The surface this nanobody covers has two parts: a helix with exposed hydrophobic side chains, and a neighboring strand whose backbone is available for hydrogen bonding. Both belong to an SDR family NAD(P)-dependent oxidoreductase from Bacillus, and the sequence here may be just one domain of it.

Target: MMNFQHKTVIITGAANGIGEAIACGYAKEGARVVLADIDEEKGKRLEEQLRKESYEVYFIKTDVKQEKDIQRLMSFAAEHCKTIDIFIWQ

Starting nanobody: EVQLVESGGGLVQPGGSLTLSCAASGSISSLNFMAWYRQAPGKKRELVAGIFSNGIAFYMDSVKGRFTISRDNAKNSVYLQMNSLRAEDTAVYYCTADESKHIIIRELGYWGQGTLVTVSS

Every structure and every change in binding described here is predicted, not measured. Residues are numbered sequentially along each chain, with no antibody numbering scheme.

At the start, the binder's CDR2 and the adjoining framework cover the helix, with I56, F58 and M60 against the patch around target I70 and M74. Binder F52 reaches across to target F87 and W89. CDR3 runs beside the strand, pairing its backbone with target D85, F87 and W89. Each mutant is built from and compared with the template, meaning the best design so far.

Applied to the template, F58Y is predicted to disfavor binding. This CDR2 phenylalanine rests on target I70 and M74, and with tyrosine there is no reliable placement for the binder. The added hydroxyl may be unwelcome on so greasy a patch. F58 stays.

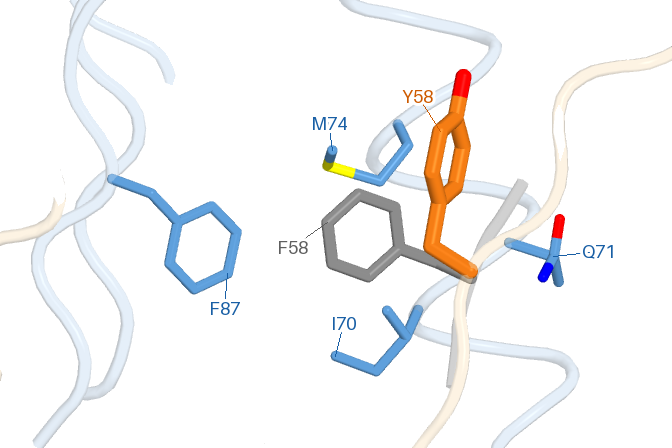
F58Y near target I70, Q71, M74 and F87, with the old side chain in gray, the new one in orange and target residues in blue. In every panel, a dashed line is a polar contact in that particular model; only those that persist from model to model count as bonds in the text.

Against the target, the R106N mutant is predicted to perform better than the template. The CDR3 arginine has a salt bridge and a backbone hydrogen bond with target D85, but also brings its positive charge close to target K7. Asparagine keeps no lasting contact, so relief from that repulsion may outweigh what is lost. This mutant becomes the template.

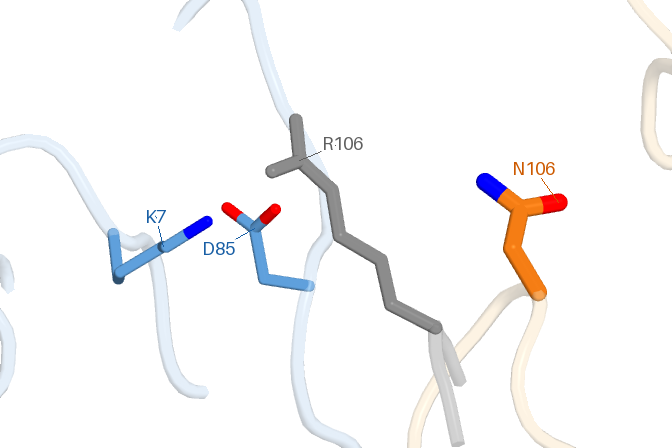
R106N beside target K7 and D85.

Together, F52A and I103R weaken predicted affinity. Alanine in CDR2 still touches target W89 but no longer F87. In CDR3, I103 packs against F87 and bonds to its backbone, whereas arginine only grazes it. The binder shifts, bringing its F58 onto F87 but breaking the backbone bond between its K101 and target W89. Either substitution could be responsible, and neither is kept.

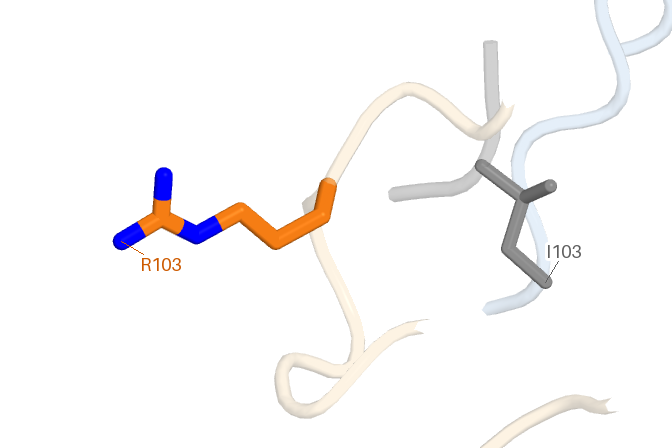
I103R, with the old binder laid onto the new pose.

The mutant with I56T, Y59P, I103F and I105E, set against the template, is computed to bind far more weakly. It has no dependable pose, so only the old contacts offer clues. Binder I56 lies against target K65, E67 and I70, the backbone of Y59 bonds to target Q71, and I103 and I105 pair with the strand. Proline could distort the backbone, and glutamate would put a negative charge near target D85.

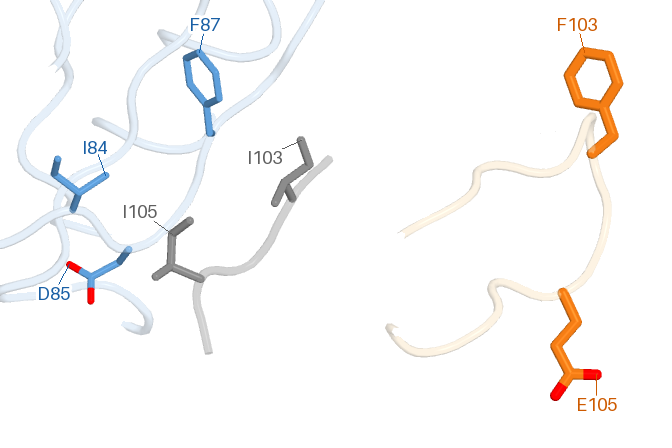
I103F and I105E laid onto the earlier pose, near target I84, D85 and F87.

Applying N54D, I56L, Y59E and I105T to the template strongly disfavors predicted binding. Binder N54 only brushes target V64 and W89, but the other positions hold the helix and the strand. The mutant's placement is uncertain. Extra negative charge in CDR2, which faces target E67, is one possible cause, and a less hydrophobic side chain against target I84 is another.

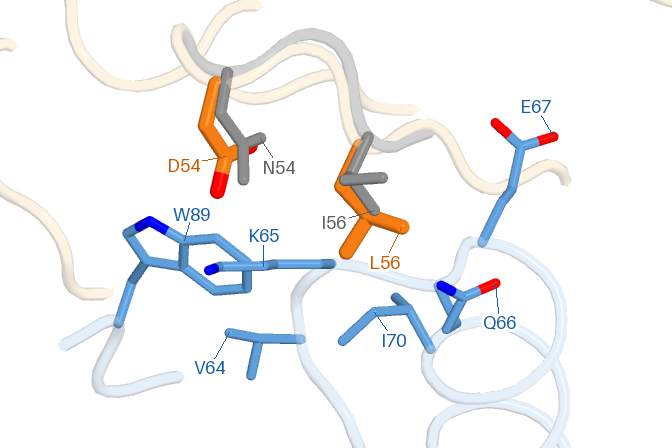
I56L and N54D laid onto the earlier pose, near target V64, K65, E67, I70 and W89.

The I105Y mutant performs worse than the template in the prediction. Binder I105 sits against target I84 and D85 and shares a backbone hydrogen bond with D85. Tyrosine yields no trustworthy pose, perhaps because its large ring fits poorly where the two backbones meet.

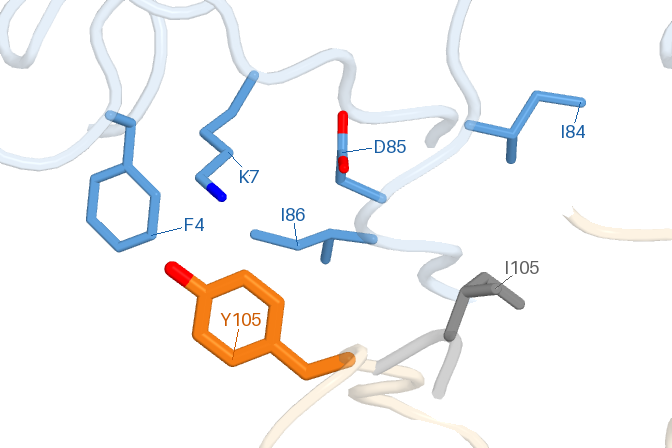
I105Y among target F4, K7, I84, D85 and I86.

A57D sharply weakens the expected affinity. This CDR2 alanine hydrogen-bonds through its backbone to target E67, so aspartate would place one carboxylate near another. Repulsion could contribute, as could simple crowding, but the mutant cannot be positioned well enough to tell.

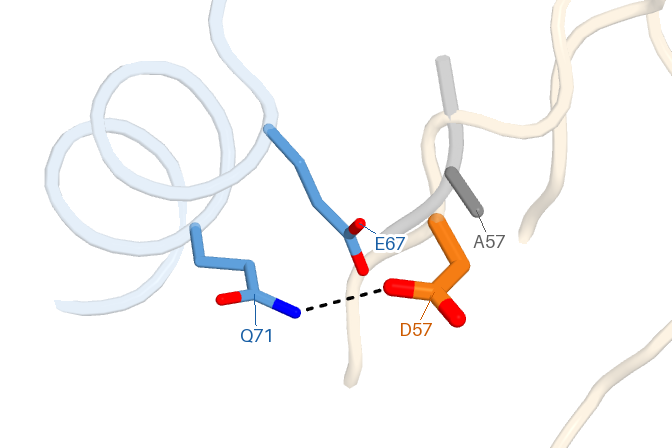
A57D beside target E67 and Q71.

With F52Y, G55N, F58Y and I103W, modelled binding is far weaker than the template's. The set adds hydroxyls to both CDR2 phenylalanines, gives a glycine near target E67 a side chain, and enlarges the CDR3 residue lying on target F87. No clear pose emerges. F58Y is already unfavorable alone, but the others' share is unknown.

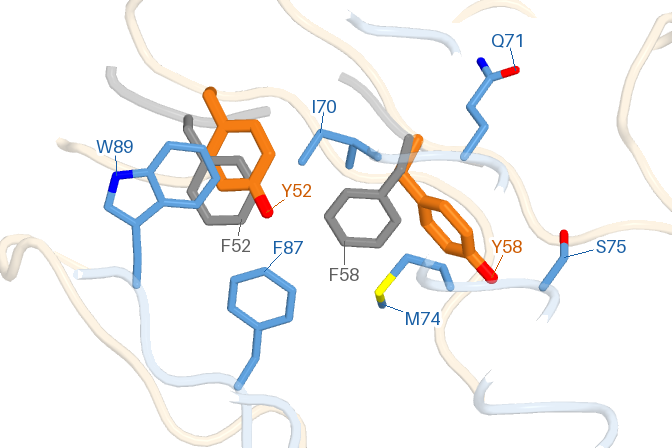
F58Y and F52Y with target I70, M74, F87 and W89.

Introduced into the template, F52Y, G55D, I56L and Y59N are predicted to disfavor binding heavily. All lie in CDR2, at positions that meet the helix or target F87 and W89, and the resulting complex is too uncertain to read. An acid near target E67 and altered packing around target I70 are plausible liabilities.

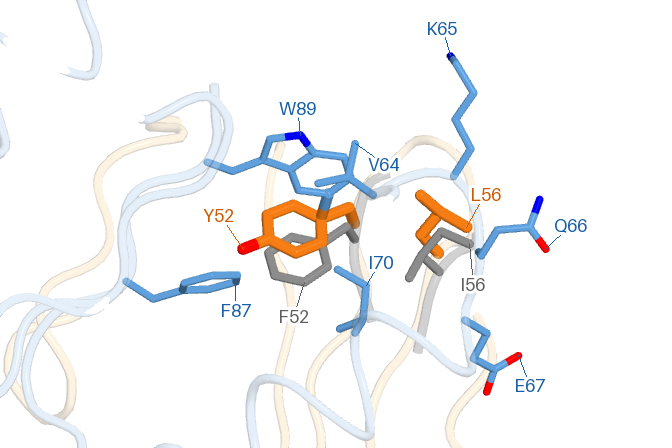
I56L and F52Y with target K65, E67, I70, F87 and W89.

Against the target, the mutant carrying F52H, I56T, I104L and I105P is expected to do worse than the template. Proline has no amide hydrogen to donate, and the backbone bond from position 105 to target D85 disappears. The binder shifts, putting P105 against target F4, G25, Y26 and E29, while L104 just skims Y26. H52 and T56 both touch target W89, and binder F33 and F58 move onto F87, but I103 loses its backbone bond and packing there. The new packing seems a poor trade for strand pairing.

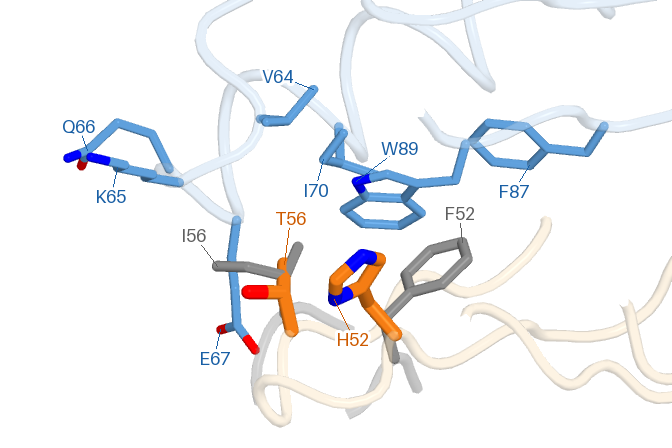
I56T and F52H with target K65, E67, I70, F87 and W89.

The combination of N54W, I56L, A57K and I104V greatly lowers predicted affinity. Binder N54 and I104 make only glancing contact, while I56 and A57 hold the start of the helix at target E67. Bulkier CDR2 side chains might crowd that area, but without a credible pose the cause stays open.

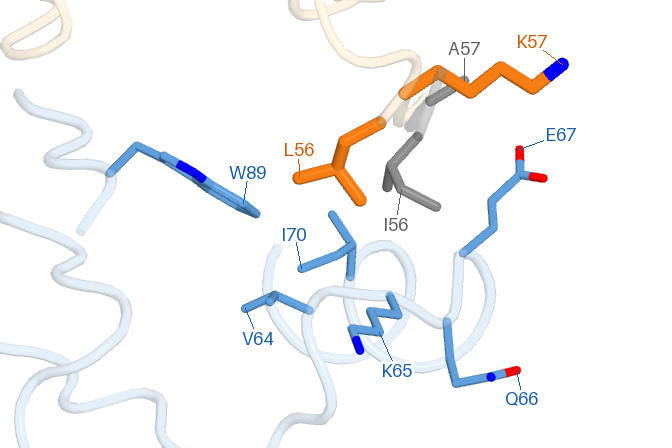
I56L and A57K near target K65, E67, I70 and W89.

H102I, compared with the template, gives stronger predicted binding. This CDR3 position lies against target I88 both before and after, so no new contact explains the gain. Isoleucine may simply suit a hydrophobic neighbor better than polar histidine does, and its branched shape favors an extended backbone. It joins N106 in the template.

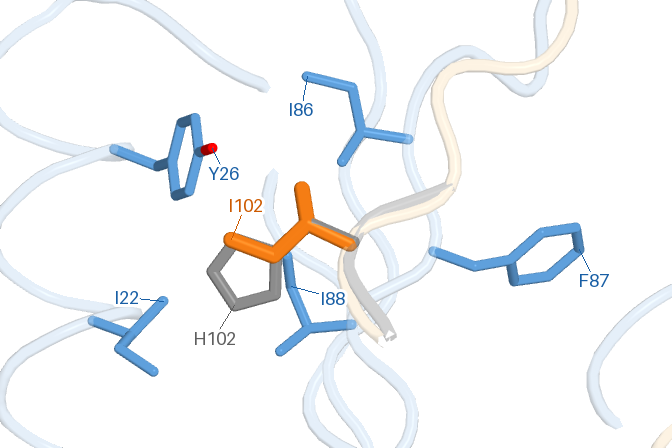
H102I with target I22, Y26, I86, F87 and I88.

Applied to this template, I56H, A57K, K101Q and I104M disfavor computed binding. The contacts look attractive: H56 hydrogen-bonds to the backbone of target V64 and K65, K57 forms a salt bridge with E67, and M104 settles against I86. However, position 56 lets go of target I70, and Q101 keeps the backbone bond to W89 without lysine's packing. Those losses may matter more, since new polar contacts must repay the cost of shedding water.

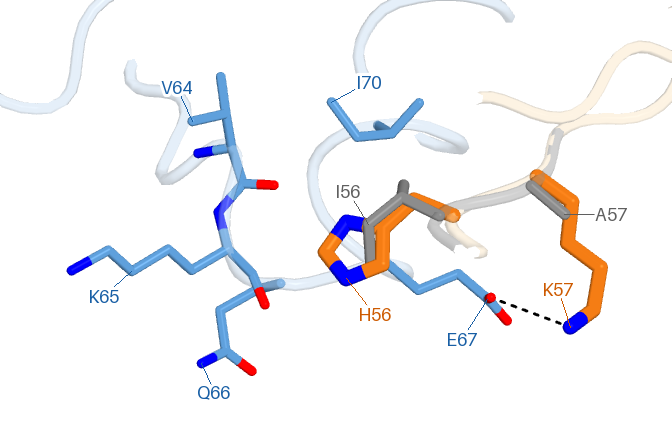
I56H and A57K with target V64, K65, E67 and I70.

The I102Y mutant is predicted to perform worse than the template. Tyrosine still lies on target I88 but finds no new partner, while over in CDR2, I56 loses target K65 and A57 loses its backbone bond to E67. In this pose, making room for the ring may unsettle the far side of the interface. The template keeps I102.

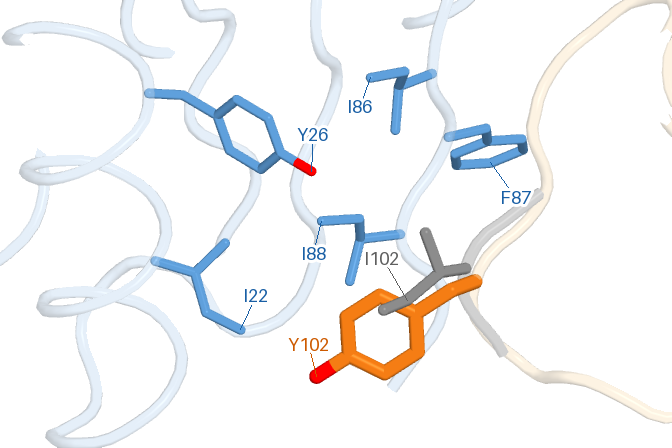
I102Y with target I22, Y26, I86, F87 and I88.

Pairing F33M with F52L improves predicted affinity. In the template, binder F52 touches only target W89, whereas leucine reaches I70, F87 and W89. Binder N32 now packs against W89, S53 hydrogen-bonds to it, and N54 bonds to the backbone of target V64, although A57 loses its bond to E67. M33 in CDR1, like the phenylalanine it replaces, has no persistent contact. The contacts suggest a better fit for leucine, but the two effects cannot be separated. Both substitutions are carried forward.

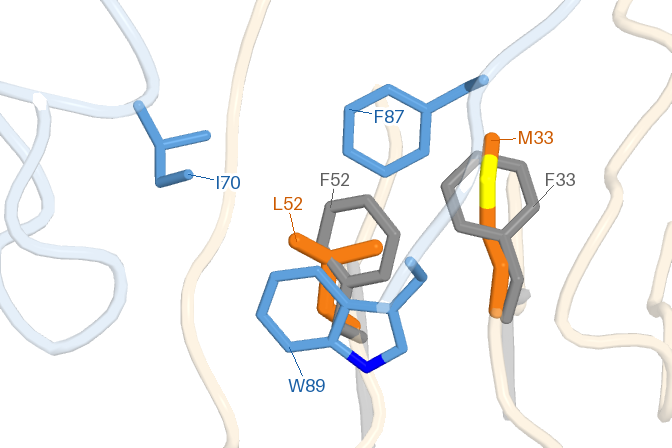
F52L and F33M with target I70, F87 and W89.

A57Y versus the template comes out far weaker in predicted binding. The alanine now only brushes target E67, yet tyrosine leaves the binder without a well-defined pose. Aspartate also does badly here on its own, which suggests that this position benefits from being small.

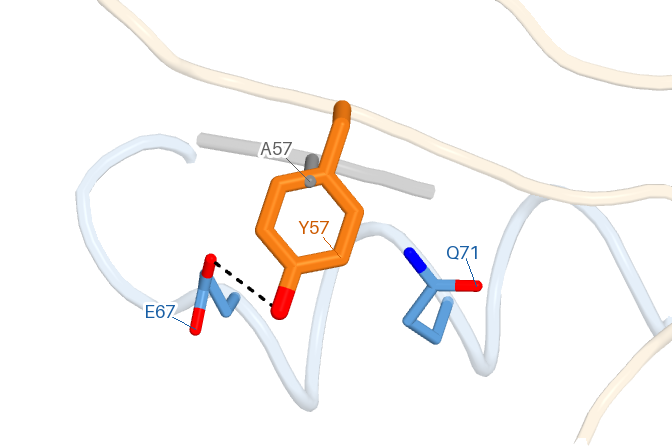
A57Y beside target E67 and Q71.

Added to the template, L31F, I102Y, N106V and G109L favor predicted binding. The binder shifts, and Y102 now lies against target I22, I88 and Q90, with a hydrogen bond to Q90. V106 pairs with the backbone of target D85 and packs against D85 and F87, without the charge that arginine brought. F31 and L109 make no sustained contact, like the residues they replace.

Elsewhere, binder M33 comes onto target F87 and W89, and F58 reaches W89, while N32 and S53 leave W89 and L52 leaves F87. I102Y alone was unfavorable in an earlier template, so its value probably depends on its neighbors and the pose. The whole set enters the template, with no single substitution earning the credit.

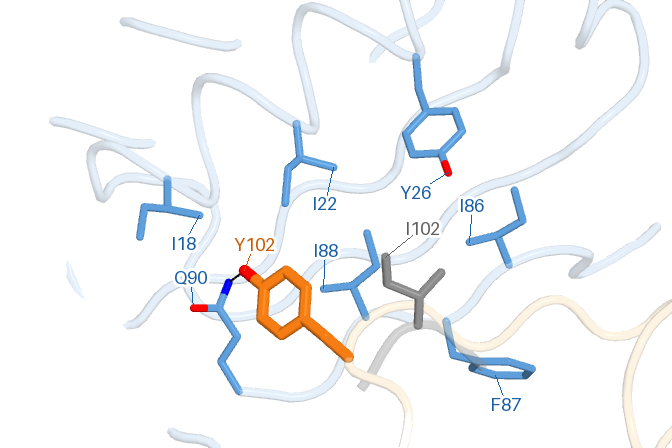
I102Y with target I18, I22, Y26, I88 and Q90.

Against the target, the M33F mutant is computed to perform far worse than the template. Methionine fits against target F87 and W89, which phenylalanine hardly reaches. Binder Y102 gains a backbone bond to W89 but loses its packing on I22 and I88, and F58 trades target W89 for Q71. A flexible side chain at 33 appears to support this arrangement better than a rigid ring.

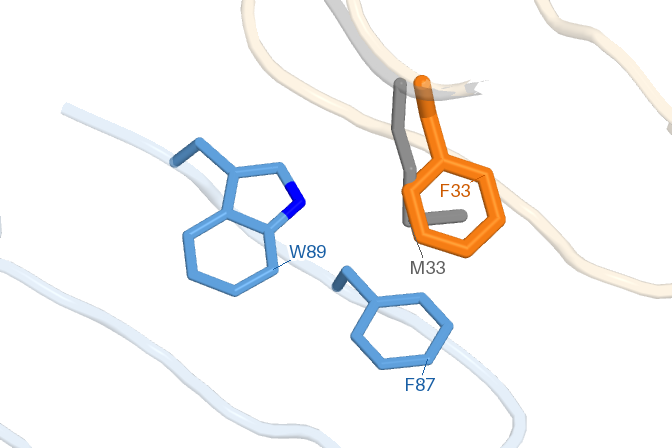
M33F beside target F87 and W89.

Taken together, M33F, I56K, Y102H and L108D reduce predicted affinity. Neither F33 nor D108 holds on to the target, and K56 keeps target K65 and I70 but loses E67. H102 bonds to the backbone of target W89 in place of tyrosine's contacts with I22, I88 and Q90. Binder A57 regains its bond to E67 and I105 meets target I86, apparently too little to offset the lost packing. The template stands.

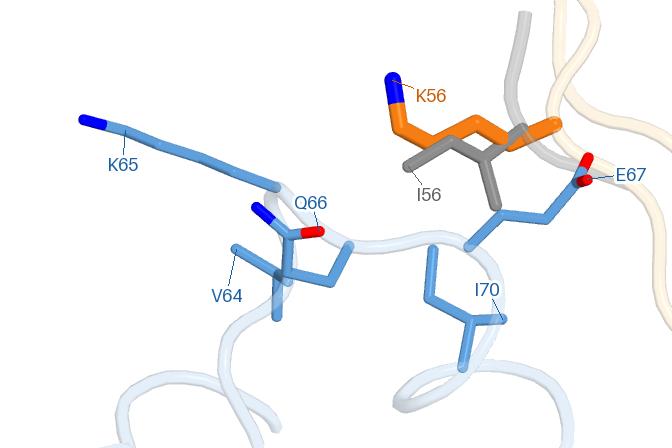
I56K with target V64, K65, Q66, E67 and I70.

The best design overall carries L31F, F33M, F52L, H102Y, R106V and G109L relative to the start. It is predicted to bind far better than the starting nanobody, and its interface is modelled with confidence.

Final nanobody: EVQLVESGGGLVQPGGSLTLSCAASGSISSFNMMAWYRQAPGKKRELVAGILSNGIAFYMDSVKGRFTISRDNAKNSVYLQMNSLRAEDTAVYYCTADESKYIIIVELLYWGQGTLVTVSS

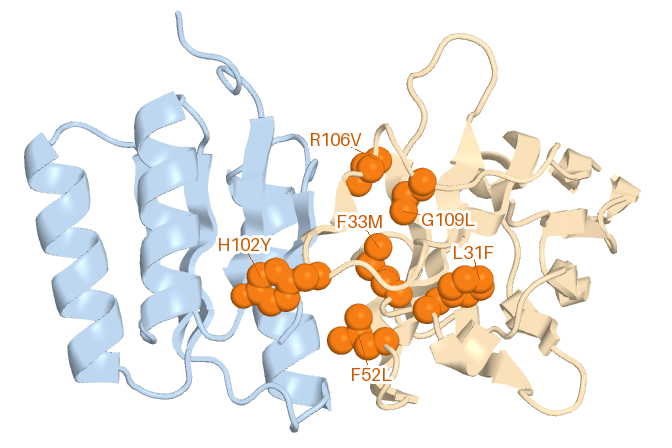
The whole final complex, with the target in pale blue, the binder in pale orange and the side chains that differ from the start as orange spheres.

On the helix, the predictions favor hydrophobic cover for target I70 and M74, supplied by binder I56, F58 and M60. At the rim, the backbone of binder Y59 bonds to target Q71, binder K64 rests against that same glutamine, and binder D61 bonds to target S75. Around target F87 and W89, they favor nonaromatic hydrophobic side chains, with binder M33 touching both and L52 touching W89. The evidence is most direct for methionine.

Along the strand, they favor a CDR3 that combines backbone pairing with hydrophobic packing. Binder I104 pairs with target F87 and V106 with D85, while I103 lies on I88. Position 102 needs a side chain that packs well against target I88: isoleucine in the earlier pose, or tyrosine when it can also reach I22 and Q90. Near target K7, an uncharged residue at 106 is preferred to arginine, and binder E107 supplies a salt bridge.

The predictions argue against a hydroxyl at binder position 58, aspartate or tyrosine at 57, tyrosine at 105 and, in the final pose, phenylalanine at 33. Combinations that break the strand pairing, or give up hydrophobic packing for extra polar contacts, also fare poorly.